# Editing an antibody Fv against the WWC3 C2 domain

The target was the C2 domain of human WWC3.

Target sequence: SNGDPQIHVGLLRDSGSECLLVHVLQLKNPAGLAVKEDCKVHIRVYLPPLDSGTPNTYCSKALEFQVPLVFNEVFRIPVHSSALTLKSLQLYVCSVTPQLQEELLGIAQINLADYDSLSEMQLRWH

Starting Fv: VH: QVQLVQSGAEVKKPGASVKVSCKASGYTFTDANINWMRQAPGQGLEWMGWINPESGETTYADKFQGRVTFTLDTSISTAYMELSRLRSDDTAVYYCARAAISRIQWLQAFVIWGQGTLVTVSS VL: DVVMTQSPLSLPVTLGQPASISCRSSQSLLQNVSNNDVHWYLQKPGQSPQLLIYLVDSRASGVPDRFSGSGSGTDFTLKISRVEAEDVGVYYCMQYLNGRATFGQGTKLEIK

This is the structural model for those sequences.
Amino acid sequence: SNGDPQIHVGLLRDSGSECLLVHVLQLKNPAGLAVKEDCKVHIRVYLPPLDSGTPNTYCSKALEFQVPLVFNEVFRIPVHSSALTLKSLQLYVCSVTPQLQEELLGIAQINLADYDSLSEMQLRWH
Amino acid sequence: QVQLVQSGAEVKKPGASVKVSCKASGYTFTDANINWMRQAPGQGLEWMGWINPESGETTYADKFQGRVTFTLDTSISTAYMELSRLRSDDTAVYYCARAAISRIQWLQAFVIWGQGTLVTVSS
Amino acid sequence: DVVMTQSPLSLPVTLGQPASISCRSSQSLLQNVSNNDVHWYLQKPGQSPQLLIYLVDSRASGVPDRFSGSGSGTDFTLKISRVEAEDVGVYYCMQYLNGRATFGQGTKLEIK
């Protein structure tokens, strides 16, 4: 909603190369994230394996807090297009102190069975 | 006053095993992975693997798979690295290092390093 | 297998002058893909390594602002704007990918 933190994400299924492209554009309304002074923010993208495979995570650069918080980064996740409908993409919004203590600020989850190729995503906090 | 303190230097013969300890203090031991590296004389750093002190999960670099074992004693906040069937080219300084503190333990920048343990393997 | 290739391997520098060290990942990455689990360490003579830069361009606590990192994709750079005597040592880049860390060969920085 307007005023709640939102993460804006573009998704593109590239069946030719068997991958999912994840474009993390920006974090809107980040004031509600309670970012501590002197901390940076970064996004970690994770597509959990369906079996006991090695998990792959992808992270953005860490940015100083500002409004809006623009990452504009693309992640390329190898995955068979036939497996996408069984998976959920997770985005972790984290803060990092100068001493490299990482805190989880929120999680967004996208069910890939129900997702269009390019869309704006609402970030839900827990 | 976060620190990792390693056990002292070791001299071993080929075919023996060595076990290096890494005692953590100043933070909650289960909050970050412990990574192991080595550095042969005059050479660069070489990653050996990591252990997650919360779950006990390990990953070993392919070069050391089958010869290295990481273990823990969480009651004394200590990680161990054991390397078996030693060869003369295993002579190196062995380091432990703590990754960033993270509840999800995915940020693997090596923030705190032990002082190093010289292991000499000579016939 | 990921290989991190550093250049140069030996870097003599005059005090007060800039220095630049590059690091290239052999990871078979597609162009325009973010790969930011890249970190830089300094090992001063006789010491353990220390973290300088994490996630490409973030300085670790206590690292002077004359150190900066940059890069994307497969190419990463560490710069020192004005080299001081205390900067002598061996600099390593490291990439964490697929659950594994890989160090570059090291760049020995010396004062000439």

All structures and binding effects described here were inferred by computation rather than observed. Residues are numbered sequentially along each chain, with H: and L: marking the binder's heavy and light chains and no prefix marking the target.

## Variant 1: L:V33->W/L:S58->Q

In the starting design, L:V33 in CDR-L1 grazed R76, and L:S58 in CDR-L2 hydrogen-bonded to K40. When both were enlarged, predicted affinity fell sharply, and the starting design remained the current lead.

No reliable binding pose emerged. The larger side chains may have been hard to accommodate, but neither could be blamed alone.

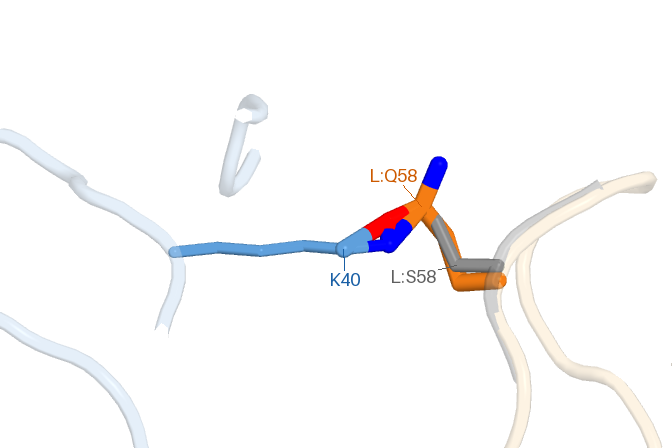
L:S58->Q near K40, with the old binder laid onto the new pose (old side chain gray, new one orange, target residues blue). In every panel, a dashed line is a polar contact in that particular model; only those that persist from model to model count as bonds in the text.

## Variant 2: H:I104->T/L:N35->S

H:I104 in CDR-H3 lightly touched Y92, C94 and E102, while L:N35 in CDR-L1 had no stable target contact. With both edits in place, the binder was predicted to outperform the current lead by a wide margin, and replaced it.

L:S35 now rested against Y58, H:T104 only brushed E102, and L:D37 lost its packing on C59. Serine may have fitted the target's strand more closely, and threonine may have suited a charged neighbor better than isoleucine did.

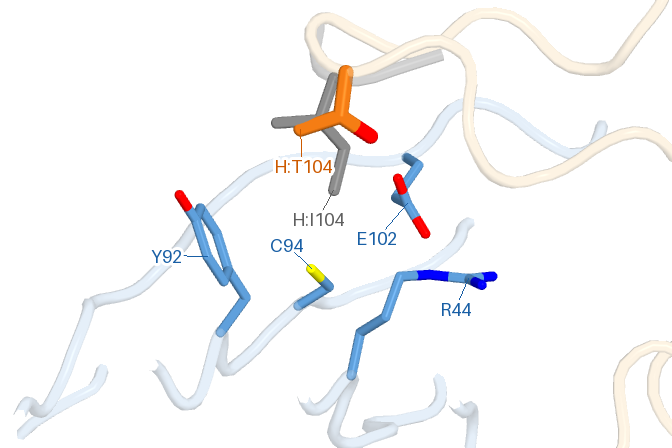
H:I104->T among R44, Y92, C94 and E102.

## Variant 3: L:Q31->E/L:S35->A

Within CDR-L1, L:Q31 lay against P78 and L:S35 against Y58. Predicted binding after these edits appeared unchanged, so the current lead was kept.

L:E31 only grazed N56 and P78, and L:A35 skimmed T57 through C59. L:S34 lost a hydrogen bond to the V74 backbone, but L:N32 gained one to Y58, suggesting that the loop traded contacts of similar worth.

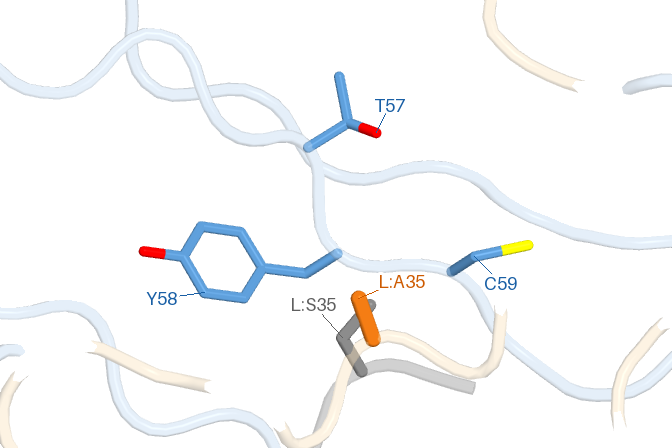
L:S35->A beside T57, Y58 and C59.

## Variant 4: H:W106->F/L:S34->G

H:W106 in CDR-H3 packed against R44, Y46, T57 and Y92, and L:S34 in CDR-L1 hydrogen-bonded to the V74 backbone. The variant showed slightly improved predicted binding and became the current lead.

H:F106 kept R44, Y46 and T57 but exchanged Y92 for P55. L:G34 made only faint contacts, while neighboring L:V33 gained a backbone-to-backbone hydrogen bond with R76. Glycine's flexibility may have allowed that pairing, although the gain could have come from either edit.

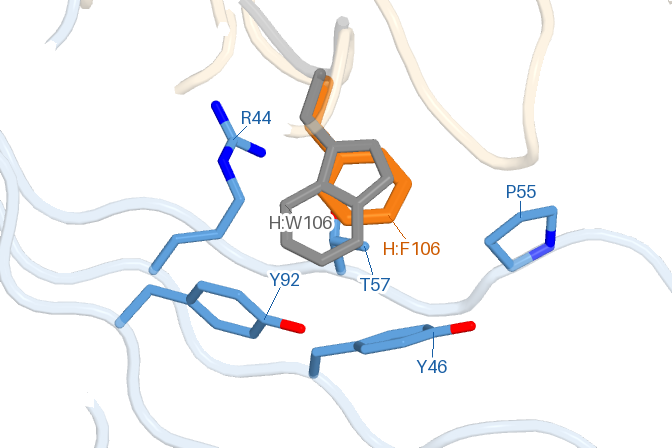
H:W106->F among R44, Y46, P55, T57 and Y92.

## Variant 5: H:Q105->G/L:Q31->E

H:Q105 in CDR-H3 had no lasting target contact, and L:Q31 rested on P78. In this binder, the edits did not appreciably alter computed binding and were not retained.

H:G105 stayed clear of the target, and L:E31 formed a salt bridge with R76. CDR-H3 gained a backbone hydrogen bond to E102 but lost one to L100. Exposed salt bridges often add little because water already stabilizes both charges, which may have applied here.

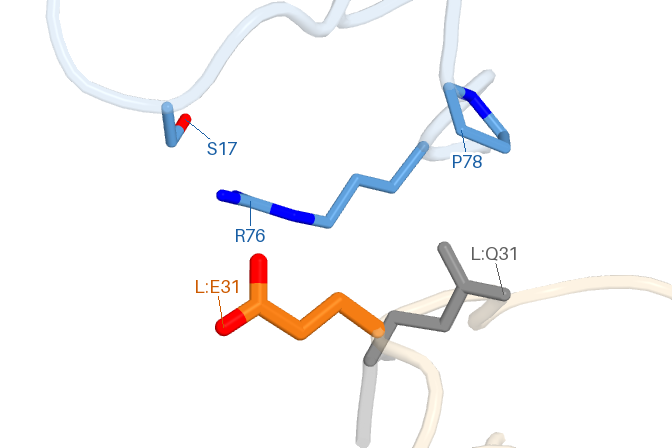
L:Q31->E with S17, R76 and P78.

## Variant 6: L:S35->I/L:N98->K

L:S35 lay against Y58 and hydrogen-bonded to the C59 backbone, while L:N98 in CDR-L3 brushed T54, P55 and N56. When these edits were put into the binder, predicted affinity fell steeply, and both were discarded.

L:K98 packed against T54 and N56, but L:I35 held no stable contact, and H:A100 and H:I101 lost interactions with L100. Bulky, branched isoleucine may have fitted poorly beside the strand, though the lysine could also have contributed.

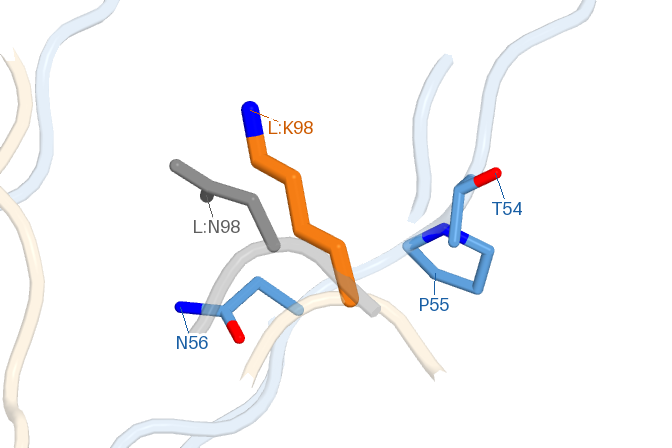
L:N98->K beside T54, P55 and N56.

## Variant 7: H:A109->V/H:F110->L

Near the end of CDR-H3, H:A109 grazed L100 and H:F110 had no consistent target contact. With both edits in place, the binder slightly outperformed the current lead in the prediction, and both were carried forward.

Neither new side chain added a contact. Instead, H:R103 gained backbone pairing with E102 and packing against E103, while light-chain contacts with P78, P98 and L100 were lost. The benefit was probably indirect, through the way the loop's base positioned the rest of it.

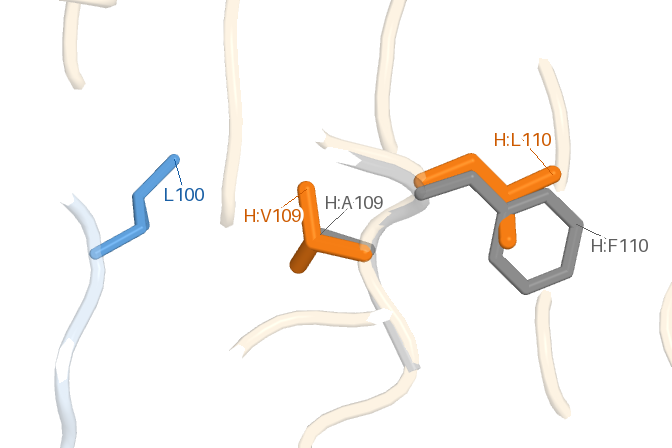
H:A109->V/H:F110->L near L100.

## Variant 8: L:V33->Q/L:N36->H

L:V33 packed against Y58 and paired with the R76 backbone. Further along CDR-L1, L:N36 hydrogen-bonded to E73 and the C59 backbone and lay against S60 and K61. Predicted binding after the edits was greatly reduced, so the current lead stood.

L:H36 reproduced the asparagine's contacts, and L:Q33 kept R76 but left Y58. Packing on C59, Q101 and E103 was lost elsewhere. Losing valine's nonpolar contact may have mattered, but the contacts did not readily explain so large a drop.

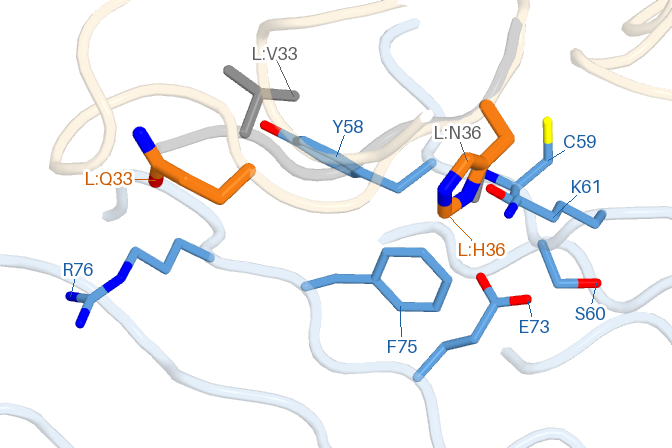
L:V33->Q/L:N36->H with Y58, C59, S60, K61, E73 and R76.

## Variant 9: L:G34->M/L:S58->Y

L:G34 lightly touched C59, V74 and F75, and L:S58 hydrogen-bonded to K40. The variant showed much weaker predicted binding and was dropped.

L:M34 made only glancing contacts despite its length. L:Y58 packed against K40 and A62 and bonded to the A62 backbone, giving up the K40 hydrogen bond. CDR-H3 lost contacts with Y92, L100 and Q101. As in variant 1, added light-chain bulk may have disturbed the overall fit.

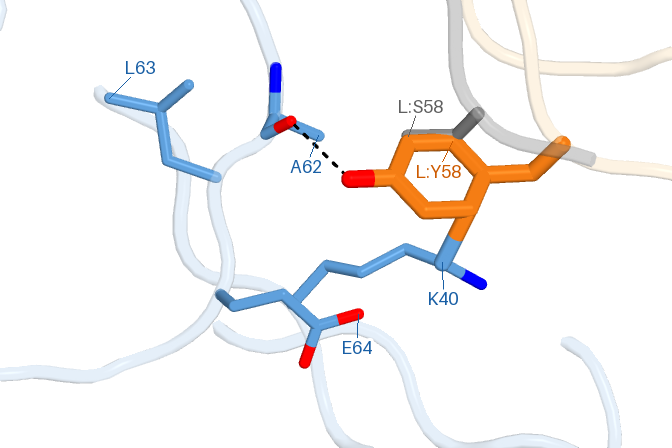
L:S58->Y beside K40, A62, L63 and E64.

## Variant 10: H:A100->V/H:F106->W

In CDR-H3, H:A100 sat against L100, and H:F106 against R44, Y46 and T57. In this binder, the edits reduced computed binding and were not kept.

H:V100 extended its reach to Q101 and E102, and H:W106 regained Y92. However, H:I101 came off Q101, and H:R103 lost its E102 backbone bond and E103 packing. Valine may have crowded the pairing between loop and strand, although its effect was not isolated.

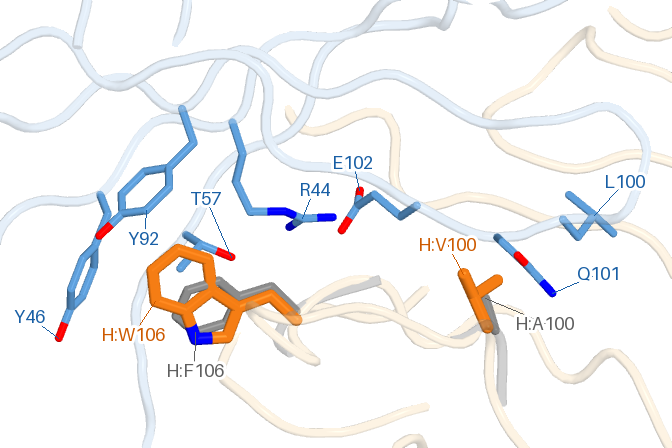
H:A100->V/H:F106->W with R44, Y46, T57, Y92 and L100 through E102.

## Variant 11: H:S102->R/H:L107->Q

Both CDR-H3 residues packed against the target's E102, and H:S102 also hydrogen-bonded to it. When the edits were introduced, predicted affinity fell sharply, leaving the current lead in place.

The complex could not be modelled with confidence. Although arginine complements glutamate in charge, it may have been too long to replace serine here, and glutamine removed leucine's nonpolar surface at the same time.

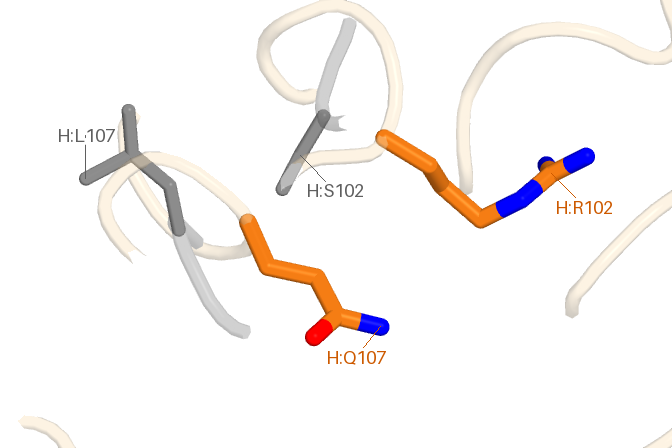
H:S102->R/H:L107->Q, with the old binder laid onto the new pose and no target residue close enough to draw.

## Variant 12: H:F106->W/L:S35->N

H:F106 contacted R44, Y46 and T57, while L:S35 touched Y58 and bonded to the C59 backbone. With both starting residues restored, the binder was predicted to roughly match the current lead, which was retained.

H:W106 added Y92, and L:N35 kept Y58 without the hydrogen bond. Either aromatic ring therefore seemed acceptable at H:106, which cast more suspicion on the valine in variant 10. The serine's hydrogen bond also seemed dispensable in this setting.

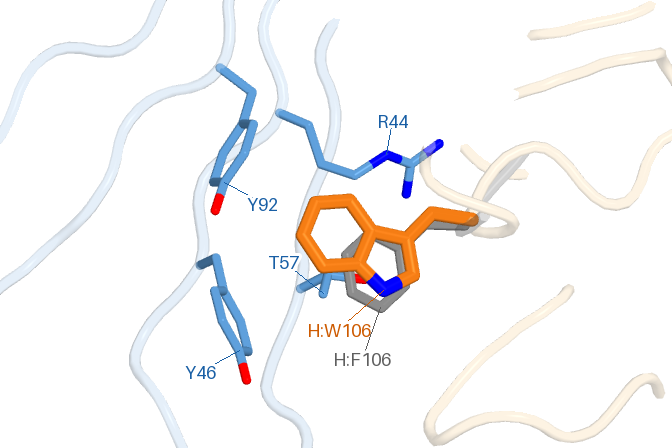
H:F106->W among R44, Y46, T57 and Y92.

## Variant 13: L:L30->V/L:Q31->E

Both CDR-L1 residues only brushed R76 in the current lead. Computed binding after the edits appeared unchanged, and neither was adopted.

L:V30 had no persistent contact, L:E31 settled against P78, and the salt bridge of variant 5 did not recur. This stretch probably lay at the rim of the interface, where contacts could shift at little cost.

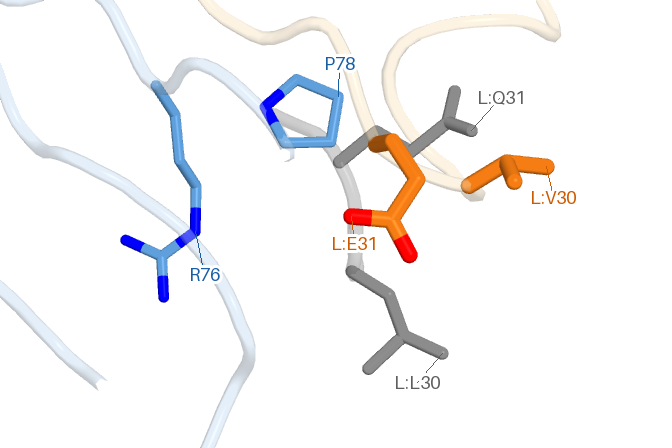
L:L30->V/L:Q31->E near R76 and P78.

## Variant 14: H:T104->Q/L:N36->D

H:T104 rested on Y92 and hydrogen-bonded to E102, while L:N36 bonded to E73 and the C59 backbone. The variant showed slightly reduced predicted binding and was set aside.

H:Q104 packed against the target's L104 instead. L:D36 kept the backbone pairing with C59 and gained a salt bridge with K61, but it lacked asparagine's side-chain hydrogen-bond donor and placed a negative charge near E73. Repulsion and lost hydrogen bonds may have narrowly outweighed the new attraction.

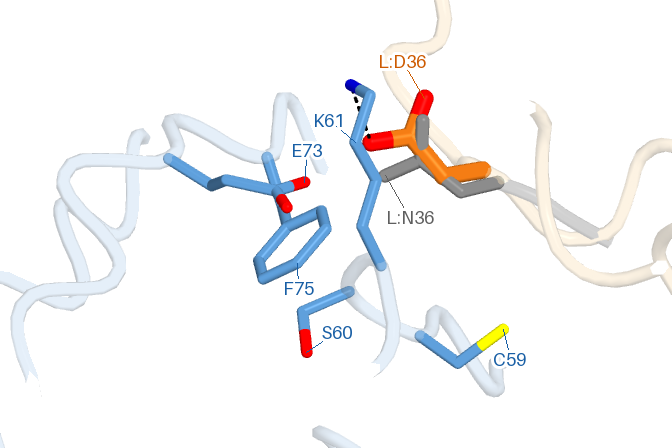
L:N36->D among C59, S60, K61, E73 and F75.

## Variant 15: H:E54->K/L:L30->V

H:E54 in CDR-H2 had no stable target contact, and L:L30 grazed R76. In this binder, the edits left modelled binding about the same, and the current lead stayed.

H:K54 likewise found no partner, while L:V30 packed against P78. The charge reversal was probably too far from the interface to matter.

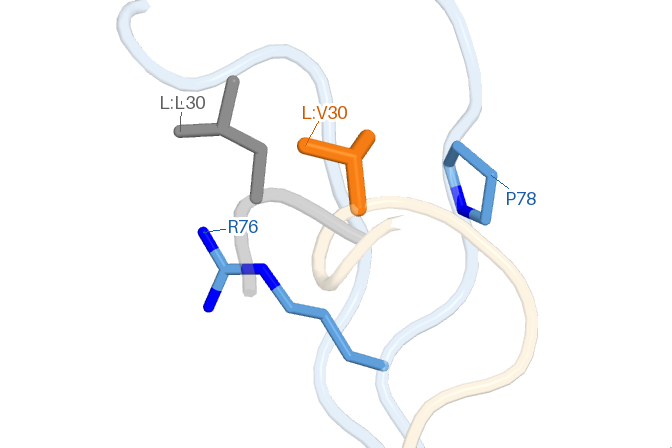
L:L30->V near R76 and P78.

## Variant 16: H:A100->W/H:R103->L

H:A100 lay against L100. H:R103 paired with the E102 backbone and met E103 through packing and a salt bridge. When both were replaced, predicted affinity fell steeply, and the edits were rejected.

No dependable pose was found. Tryptophan may have been too large for the alanine's site, consistent with variant 10, and leucine could not have preserved the salt bridge.

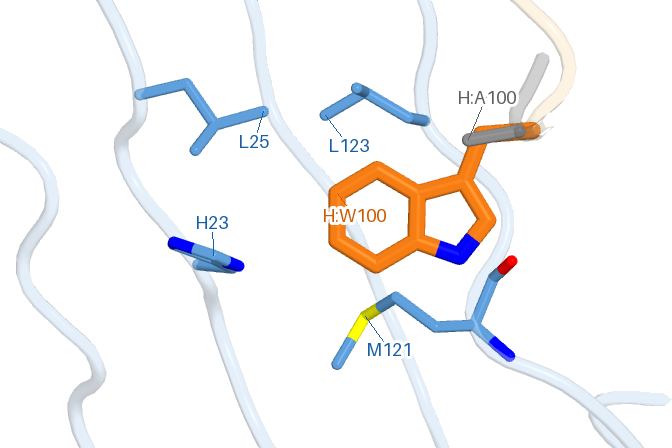
H:A100->W near H23, L25, M121 and L123, with the old binder laid onto the new pose.

## Variant 17: H:V109->A/L:Q31->E

H:V109 made faint contact with L100, as L:Q31 did with R76. With these edits in place, the binder was predicted to match the current lead and did not replace it.

H:A109 had no regular contact, and L:E31 only brushed R76. Valine thus seemed unnecessary at H:109, hinting that H:F110->L mattered in variant 7, although that edit was never made alone.

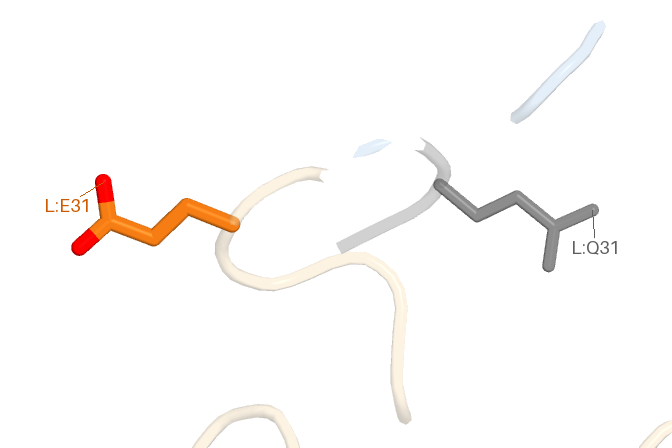
L:Q31->E, with the old binder laid onto the new pose and no target residue close enough to draw.

## The final design

The best design was variant 7, which carried H:I104->T/H:W106->F/H:A109->V/H:F110->L/L:S34->G/L:N35->S. It was predicted to bind far better than the start, with a confidently modelled interface.

Final Fv: VH: QVQLVQSGAEVKKPGASVKVSCKASGYTFTDANINWMRQAPGQGLEWMGWINPESGETTYADKFQGRVTFTLDTSISTAYMELSRLRSDDTAVYYCARAAISRTQFLQVLVIWGQGTLVTVSS VL: DVVMTQSPLSLPVTLGQPASISCRSSQSLLQNVGSNDVHWYLQKPGQSPQLLIYLVDSRASGVPDRFSGSGSGTDFTLKISRVEAEDVGVYYCMQYLNGRATFGQGTKLEIK

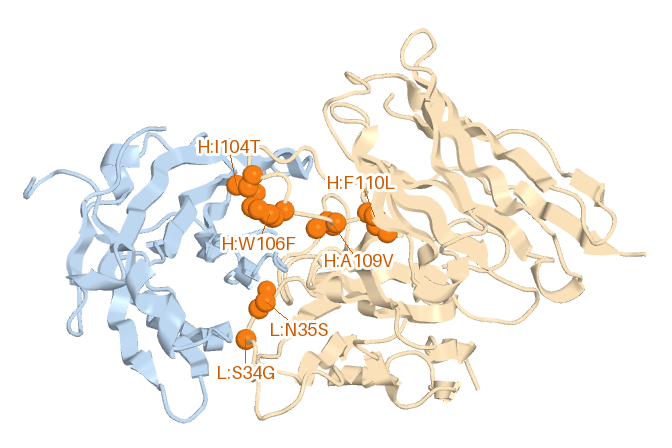
The final complex, with the target pale blue, the binder pale orange and side chains that differ from the start as orange spheres.

## What this target wants from a binder

The predictions favored two loops that paired backbone to backbone with the target's strands. In CDR-H3, H:I101 and H:R103 ran along L100 to E103. They were supported by a small H:A100, hydroxyl groups at H:S102 and H:T104 for E102, nonpolar packing from H:L107 and H:V111, and the arginine's salt bridge to E103. Either phenylalanine or tryptophan at H:106 covered R44, Y46 and T57.

In CDR-L1, the favored arrangement had valine at L:33 against Y58, glycine at L:34 and a compact residue at L:35. A neutral amide at L:36 bonded to C59 and E73, and acidic L:D37 met R44. In CDR-L2, the small, polar L:S58 reached K40.

The predictions disfavored variants with added bulk at H:100, H:102, L:33, L:34 or L:58, isoleucine at L:35, or histidine at L:36, and more mildly one with a negative charge beside E73. Because edits came in pairs, each of these warnings remains an inference. Charge changes at L:31 and H:54 brought no evident benefit. Overall, the predictions favored side chains small enough to let both loops lie close to the target.